Researcher: The target is the acetolactate synthase small subunit from Brochothrix.

Target sequence: MKRILIARLSDSPGVLNRAINAISKRFINIESIAVGQTAEENKSQLTLVVHVEDIESCDHLVKLLNKQVDVMEAKDITDDNVLTRELAIVDVAVNYSAIADLLVSFQVAILAEETDNTVIQATGTHQQIEDFIEILKPYTITQLTRTGIAGFVKTH

Starting minibinder: GQSGTITVFALTEEGLKPNSRTYETPPDEEFTQEQKEDIRQDFKDGYYDAQEEFGPPNVLATLVFEDN

The two are predicted to dock like this:
């Protein structure tokens, strides 16, 4: 079963390594990892998408994460009321004018516009990123980068 | 086959700049656990290197494994 975990980290030497190693030593299939600093100084959020056999295995994994030094809080957010986002960057082998009308329904930023290619950043849900990639397929995508799911739990 | 893609996003004066690296297996193979461990280590190294170069608040790093 697919579960989305977050861990709030206090930024100290080795915290990311300890958190990831705690999971990988249990032979858990990790689909994706996202990490970056939060708005709080010296704090980071780790977002993990993992495949586990059952909910009890997931609960054990969350407890293991919470035991790691400088992991302030870890939780399974899969069934919570969460905001999720994914980011994709594509290089498509056409000028922006050829595709501009296709992009109006997506949240995009043009990172580079050349005569023969356009580099586009898109943000949205996983499904919105899938739809964005699909609509651009006829125009020859030469590079594609995507982050996987990043989660945010509403505090209020 | 399988692929593993590491992406480091850095916020620069020119905007958000991605740099990515993709590891792939042949069509009928999967990564070994040792290979996945090496890729995860490359991910961690890339994140910290980018934090040093661009500053911690300006960096987001991701690793995605996919089946093909």
């Amino acid at each position: 079963m697919k579960r989305i975990l977050i861990a709030r980290l206090s930024d100290s030497p080795g915290v990311l390594n300890r958190a990831i190693n705690a999971i990988s030593k249990r032979f858990i299939n990790i689909e994706s990892i996202a990490v970056g600093q939060t708005a709080e100084e010296n704090k980071s959020q780790l977002t993990l998408v993992v495949h586990v056999e059952d909910i009890e295995s997931c609960d054990h994994l969350v407890k293991l994460l919470n035991k790691q030094v400088d992991v302030m809080e870890a939780k399974d957010i899969t069934d919570d009321n969460v905001l999720t986002r994914e980011l994709a960057i594509v290089d498509v082998a056409v000028n922006y004018s050829a595709i501009a009308d296709l992009l109006v329904s997506f949240q995009v930023a043009i990172l580079a516009e050349e005569t023969d290619n356009t580099v586009i950043q898109a943000t949205g849900t996983h499904q919105q990123i899938e739809d964005f990639i699909e609509i651009l397929k006829p125009y020859t995508i030469t590079q594609l980068t995507r982050t996987g799911i990043a989660g945010f739990v509403k505090t209020h | 086959g399988q692929s593993g893609t590491i992406t480091v996003f850095a916020l620069t004066e020119e905007g958000l700049k991605p740099n990515s690296r993709t590891y792939e297996t042949p069509p009928d193979e999967e990564f070994t656990q040792e290979q996945k461990e090496d890729i995860r280590q490359d991910f961690k190294d890339g994140y910290y290197d980018a934090q040093e170069e661009f500053g911690p608040p300006n960096v987001l790093a991701t690793l995605v494994f996919e089946d093909n």

Modeller: All structures and outcomes here are computed predictions, not measurements.

Researcher: What does Q51R, in the binder's helix, do?

Modeller: The modelled interaction stays about the same. Q51 has no steady partner, whereas arginine forms a salt bridge with target D11, and binder P57 settles against target Q37. These contacts bring no clear benefit, so the starting design remains the baseline.

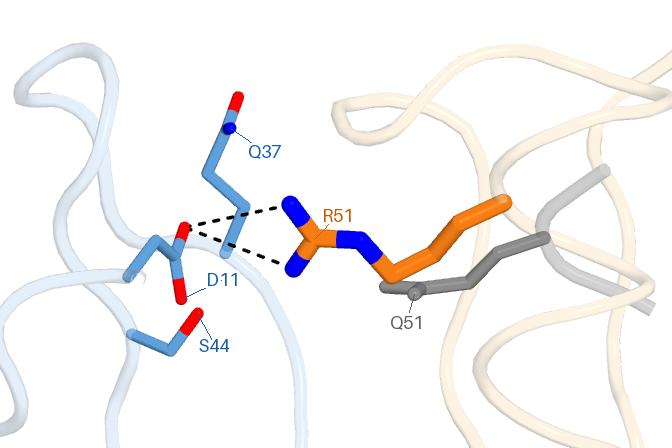
Q51R with target D11, Q37 and S44; close-ups show the old side chain gray, the new one orange and target residues blue. Here and below, any dashes link polar atoms that lie close in one sampled model; the discussion ignores those that don't recur across predictions.

Researcher: And L63I, in the binder's third strand?

Modeller: That mutation is computed to be unfavorable. Both residues lie against target I33 and hydrogen-bond to it backbone to backbone, so the contacts don't explain the loss. Isoleucine branches closer to the backbone and may fit less comfortably.

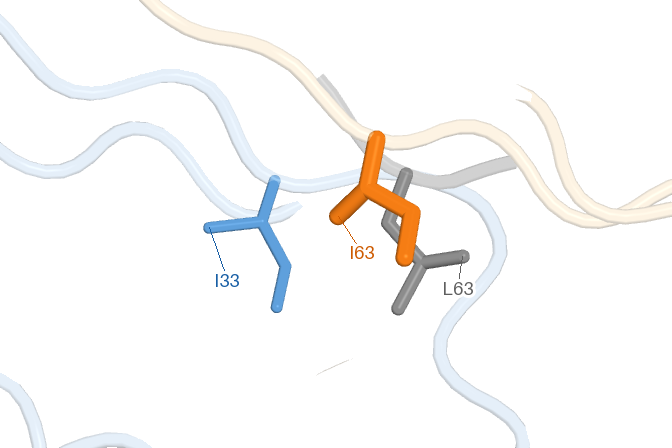
L63I with target I33.

Researcher: What about L60S, on the same strand?

Modeller: It is computed to be neutral. Leucine and serine both only graze target V35 and G36, which suggests that leucine's hydrophobic bulk contributes little here.

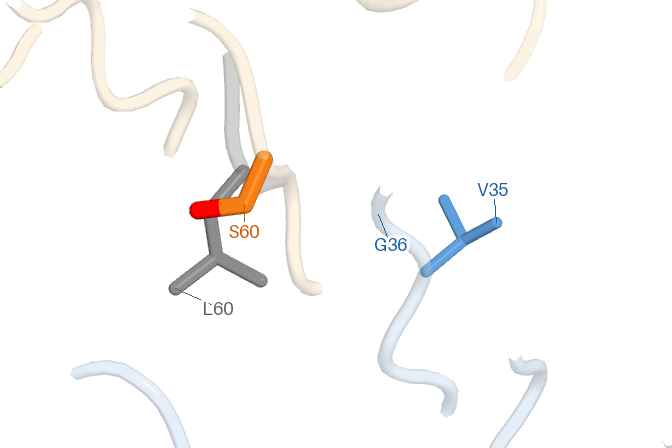
L60S with target V35 and G36.

Researcher: How does V64D fare, further along?

Modeller: The modelled interaction gets weaker. Valine lightly brushes target E31, S32 and R146 through G148. Aspartate sits more closely against S32, T147 and G148, and binder K44 gains a hydrogen bond to target N21. But the new negative charge lies near target E31, and repulsion probably outweighs those gains.

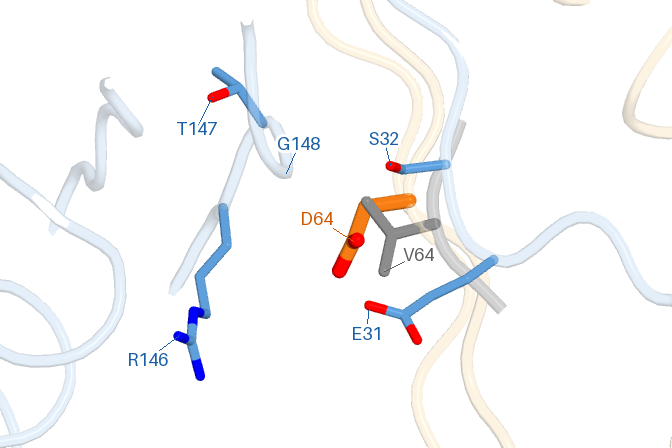
V64D with target E31, S32, R146, T147 and G148.

Researcher: What happens with A61L, also in that strand?

Modeller: It weakens the modelled interaction. The backbone hydrogen bond with target V35 persists, and binder K44 and Y47 gain hydrogen bonds to target N21 and S44, respectively. Nothing there accounts for the loss, though leucine finds no new packing and may be awkward to accommodate.

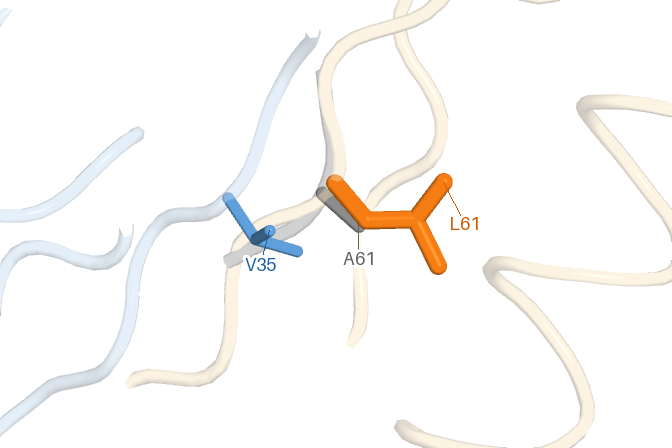
A61L with target V35.

Researcher: And Y47L, in the helix?

Modeller: This mutant is computed to be strongly unfavorable. Tyrosine rests against target L16, V35 and G36, spanning the target's helix and strand. With leucine, the binder has no reliably predicted placement, so I can only infer that the ring is an important anchor.

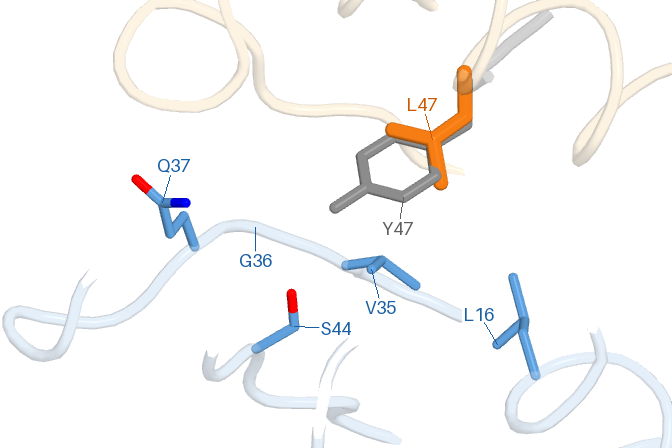
Y47L with target L16, V35, G36, Q37 and S44.

Researcher: What does F65N do in the third strand?

Modeller: The modelled interaction becomes weaker. Backbone pairing with target E31 survives, asparagine hydrogen-bonds to the backbone of target I30, and binder R40 gains a hydrogen bond to target S24. The cause isn't evident from these contacts; perhaps phenylalanine supports the binder's own fold.

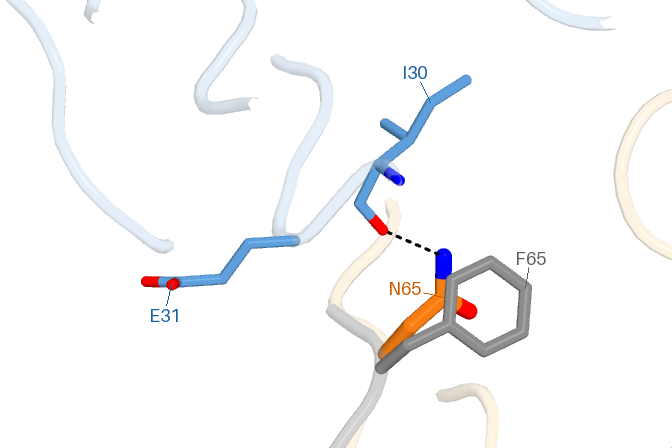
F65N with target I30 and E31.

Researcher: How about Y47W?

Modeller: Tryptophan is computed to be unfavorable. It still meets target L16, V35 and G36, and binder K44 gains a hydrogen bond to target N21. However, binder F43 loses its contact with V35, and binder Y48 its contact with L16. The larger ring seems to displace its neighbours.

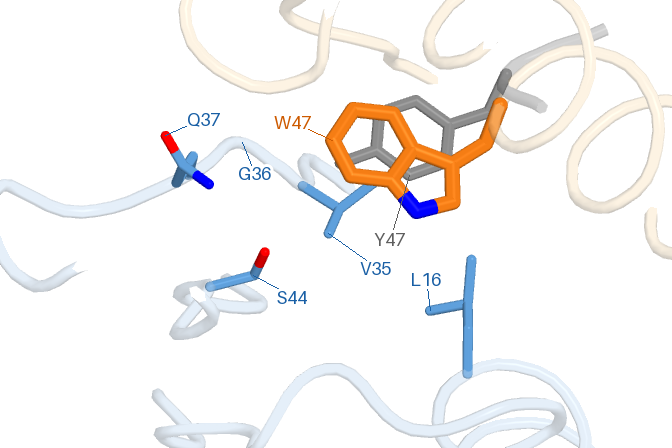
Y47W with target L16, V35, G36, Q37 and S44.

Researcher: What about R40Y, earlier in the helix?

Modeller: The modelled interaction gets stronger, and this mutant becomes the baseline. Arginine only skims target I20, S24 and I33, while tyrosine nestles against them and reaches I30. An aromatic ring plausibly suits this isoleucine-rich patch better than a charged group. Binder Q33 also gains a hydrogen bond to the backbone of target S24.

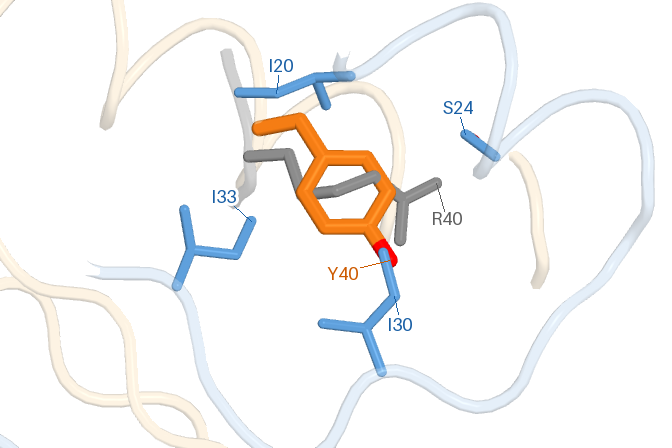
R40Y with target I20, S24, I30 and I33.

Researcher: With Y40 in place, what does Y47M do?

Modeller: It is computed to be unfavorable. Methionine keeps tyrosine's contacts with target L16 and V35 but loses G36, and binder Y48 comes away from L16, although binder P57 gains contact with target Q37. A flexible chain apparently cannot replace the flat ring.

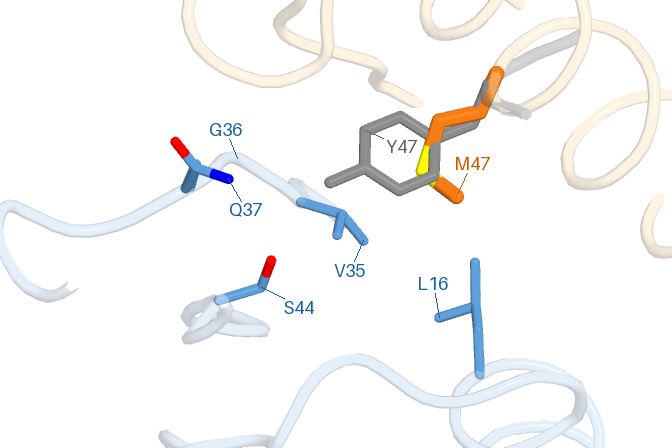
Y47M with target L16, V35, G36, Q37 and S44.

Researcher: And K44I, a helical turn away?

Modeller: That is computed to be favorable, so it joins R40Y in the baseline. Isoleucine retains lysine's packing against target L16, N17 and I20 but gives up hydrogen bonds to N17 and N21, while binder Q41 now bonds to N17. A nonpolar side chain likely suits L16 and I20, and avoids the cost of partly burying a charge.

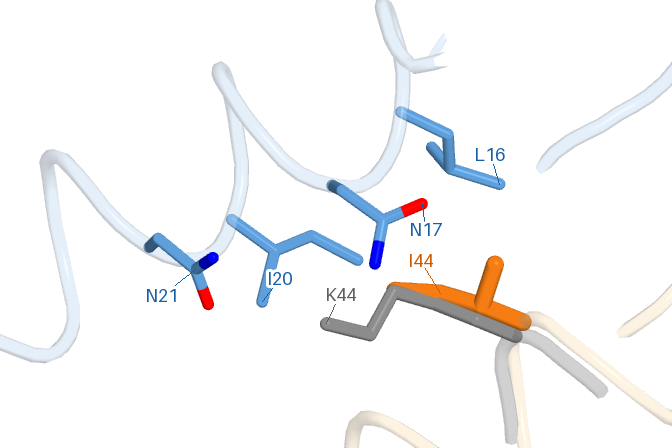
K44I with target L16, N17, I20 and N21.

Researcher: What comes of S20T, in the binder's second strand?

Modeller: The modelled interaction is essentially unchanged. In this baseline, serine makes only glancing contact with target T145, and threonine's extra methyl group doesn't alter that.

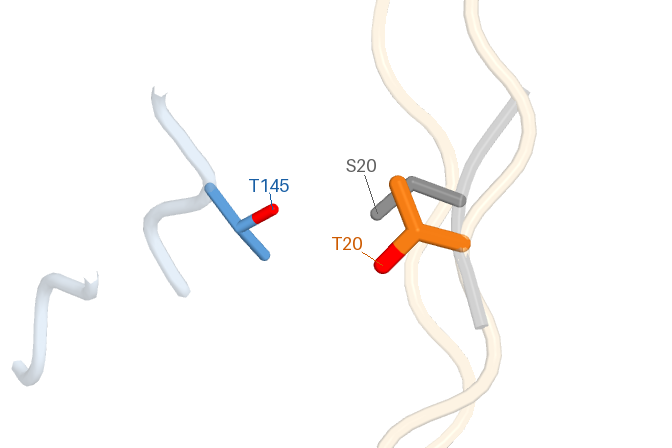
S20T with target T145.

Researcher: How does L60F compare with the baseline?

Modeller: It is computed to be about equal. Where leucine grazes target V35 and G36, phenylalanine lies against A34 and V35, and binder E66 gains a salt bridge with target R146. Since serine was also neutral, this position appears tolerant. Leucine stays.

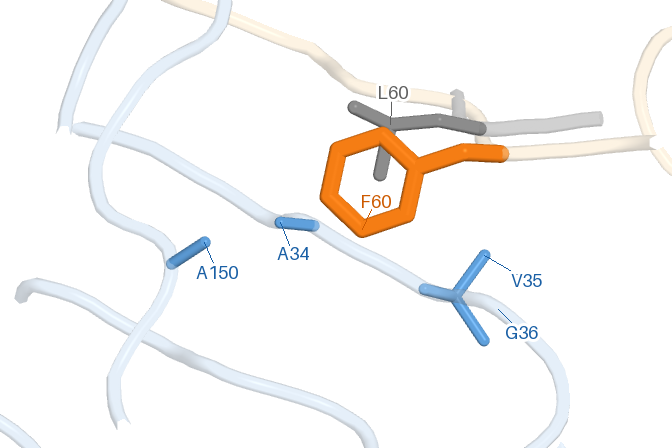
L60F with target A34, V35, G36 and A150.

Researcher: And P18E, in the second strand?

Modeller: The modelled interaction holds level. Proline's packing against target I89 fades to a light touch with glutamate, while the salt bridge between binder E66 and target R146 appears again. These changes may cancel, or both may matter little.

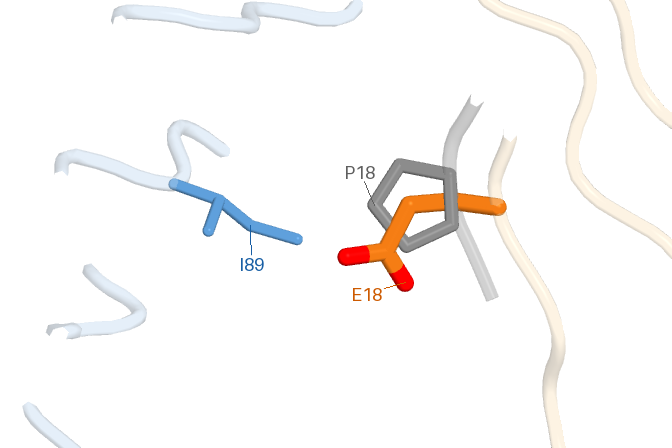
P18E with target I89.

Researcher: What about E34D, in the helix?

Modeller: Shortening that side chain is computed to be neutral. Neither acid has a lasting contact with the target, and the charge is preserved.

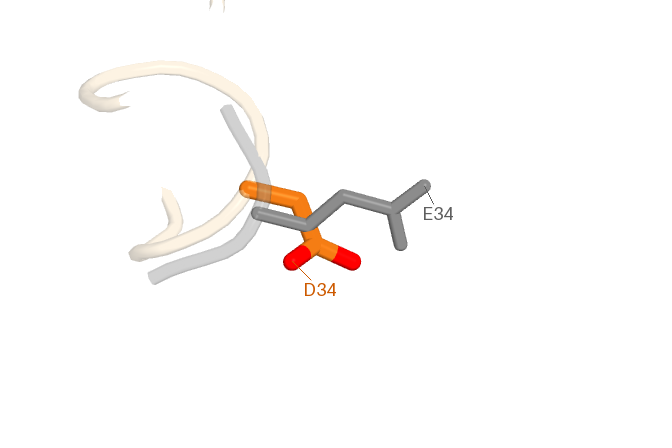
E34D, with no target residue near enough to be drawn.

Researcher: What does Q51R do alongside Y40 and I44?

Modeller: Again, the modelled interaction hardly moves. Unlike the unengaged glutamine, arginine makes a salt bridge with target D11 and now also a hydrogen bond to target S44. Giving up water and flexibility may offset what these bonds provide.

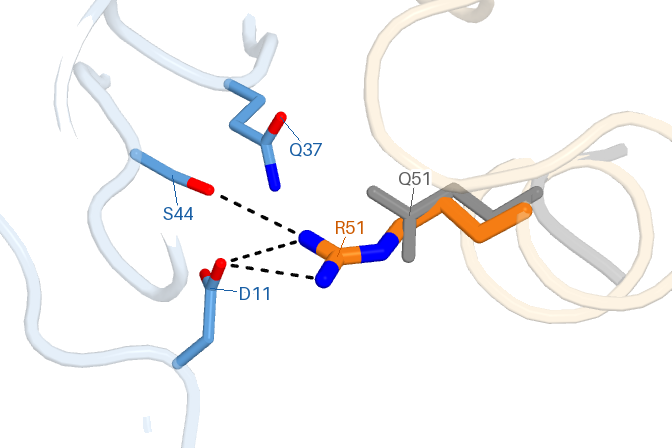
Q51R with target D11, Q37 and S44.

Researcher: And P57A, in the loop before the third strand?

Modeller: The modelled interaction is much as before. Proline and alanine both just brush target Q37, so proline's rigidity seems dispensable.

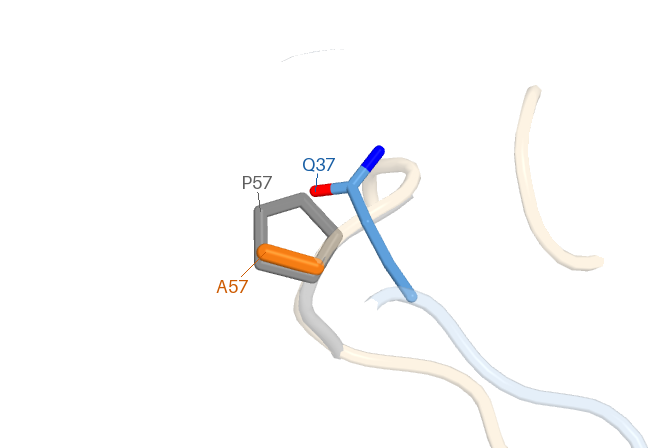
P57A with target Q37.

Researcher: What about a charge there, with P57E?

Modeller: That too is computed to be neutral. Glutamate has the same marginal contact with target Q37 and finds no charged partner, so proline stays.

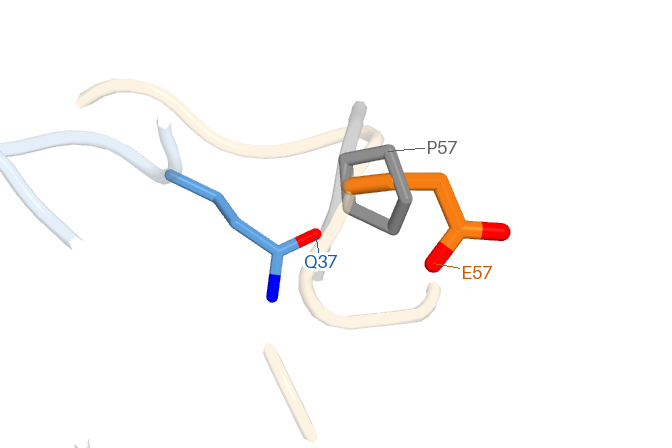
P57E with target Q37.

Researcher: Which design is best overall?

Modeller: The one carrying just R40Y and K44I, whose modelled interaction is stronger than the starting design's and whose interface is confidently predicted.

Final sequence: GQSGTITVFALTEEGLKPNSRTYETPPDEEFTQEQKEDIYQDFIDGYYDAQEEFGPPNVLATLVFEDN

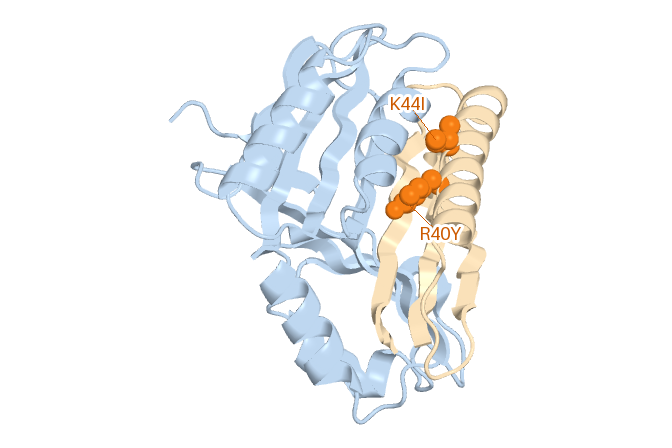
The final complex, with the target pale blue, the binder pale orange and the side chains from R40Y and K44I as orange spheres.

Researcher: What does this target want from a binder?

Modeller: The predictions favor a hydrophobic helix face beside a strand that pairs with the target's own. On the binder's helix, they favor aromatic Y40 against target I20, S24, I30 and I33, and nonpolar I44 against L16, N17 and I20. Binder position 47 prefers tyrosine, over target L16, V35 and G36: tryptophan and methionine fare worse, and leucine far worse. Binder F43 and Y48 extend this packing, while Q33 and Q41 add hydrogen bonds, though no mutant tests those residues.

On the strand, binder A61, L63 and F65 pair through their backbones with target V35, I33 and E31. Their side chains matter too, with alanine preferred to leucine at 61, leucine to isoleucine at 63, and phenylalanine to asparagine at 65. Binder T7, F9, P18 and T62 cover the adjoining target surface around L87, I89, T145 and T147.

The predictions argue against a negative charge at binder position 64, near target E31, and are indifferent to the mutations tried at 18, 20, 34, 51, 57 and 60. Overall, they favor well-fitted hydrophobic side chains around target L16, I20 and I33 over simply adding hydrogen bonds or salt bridges.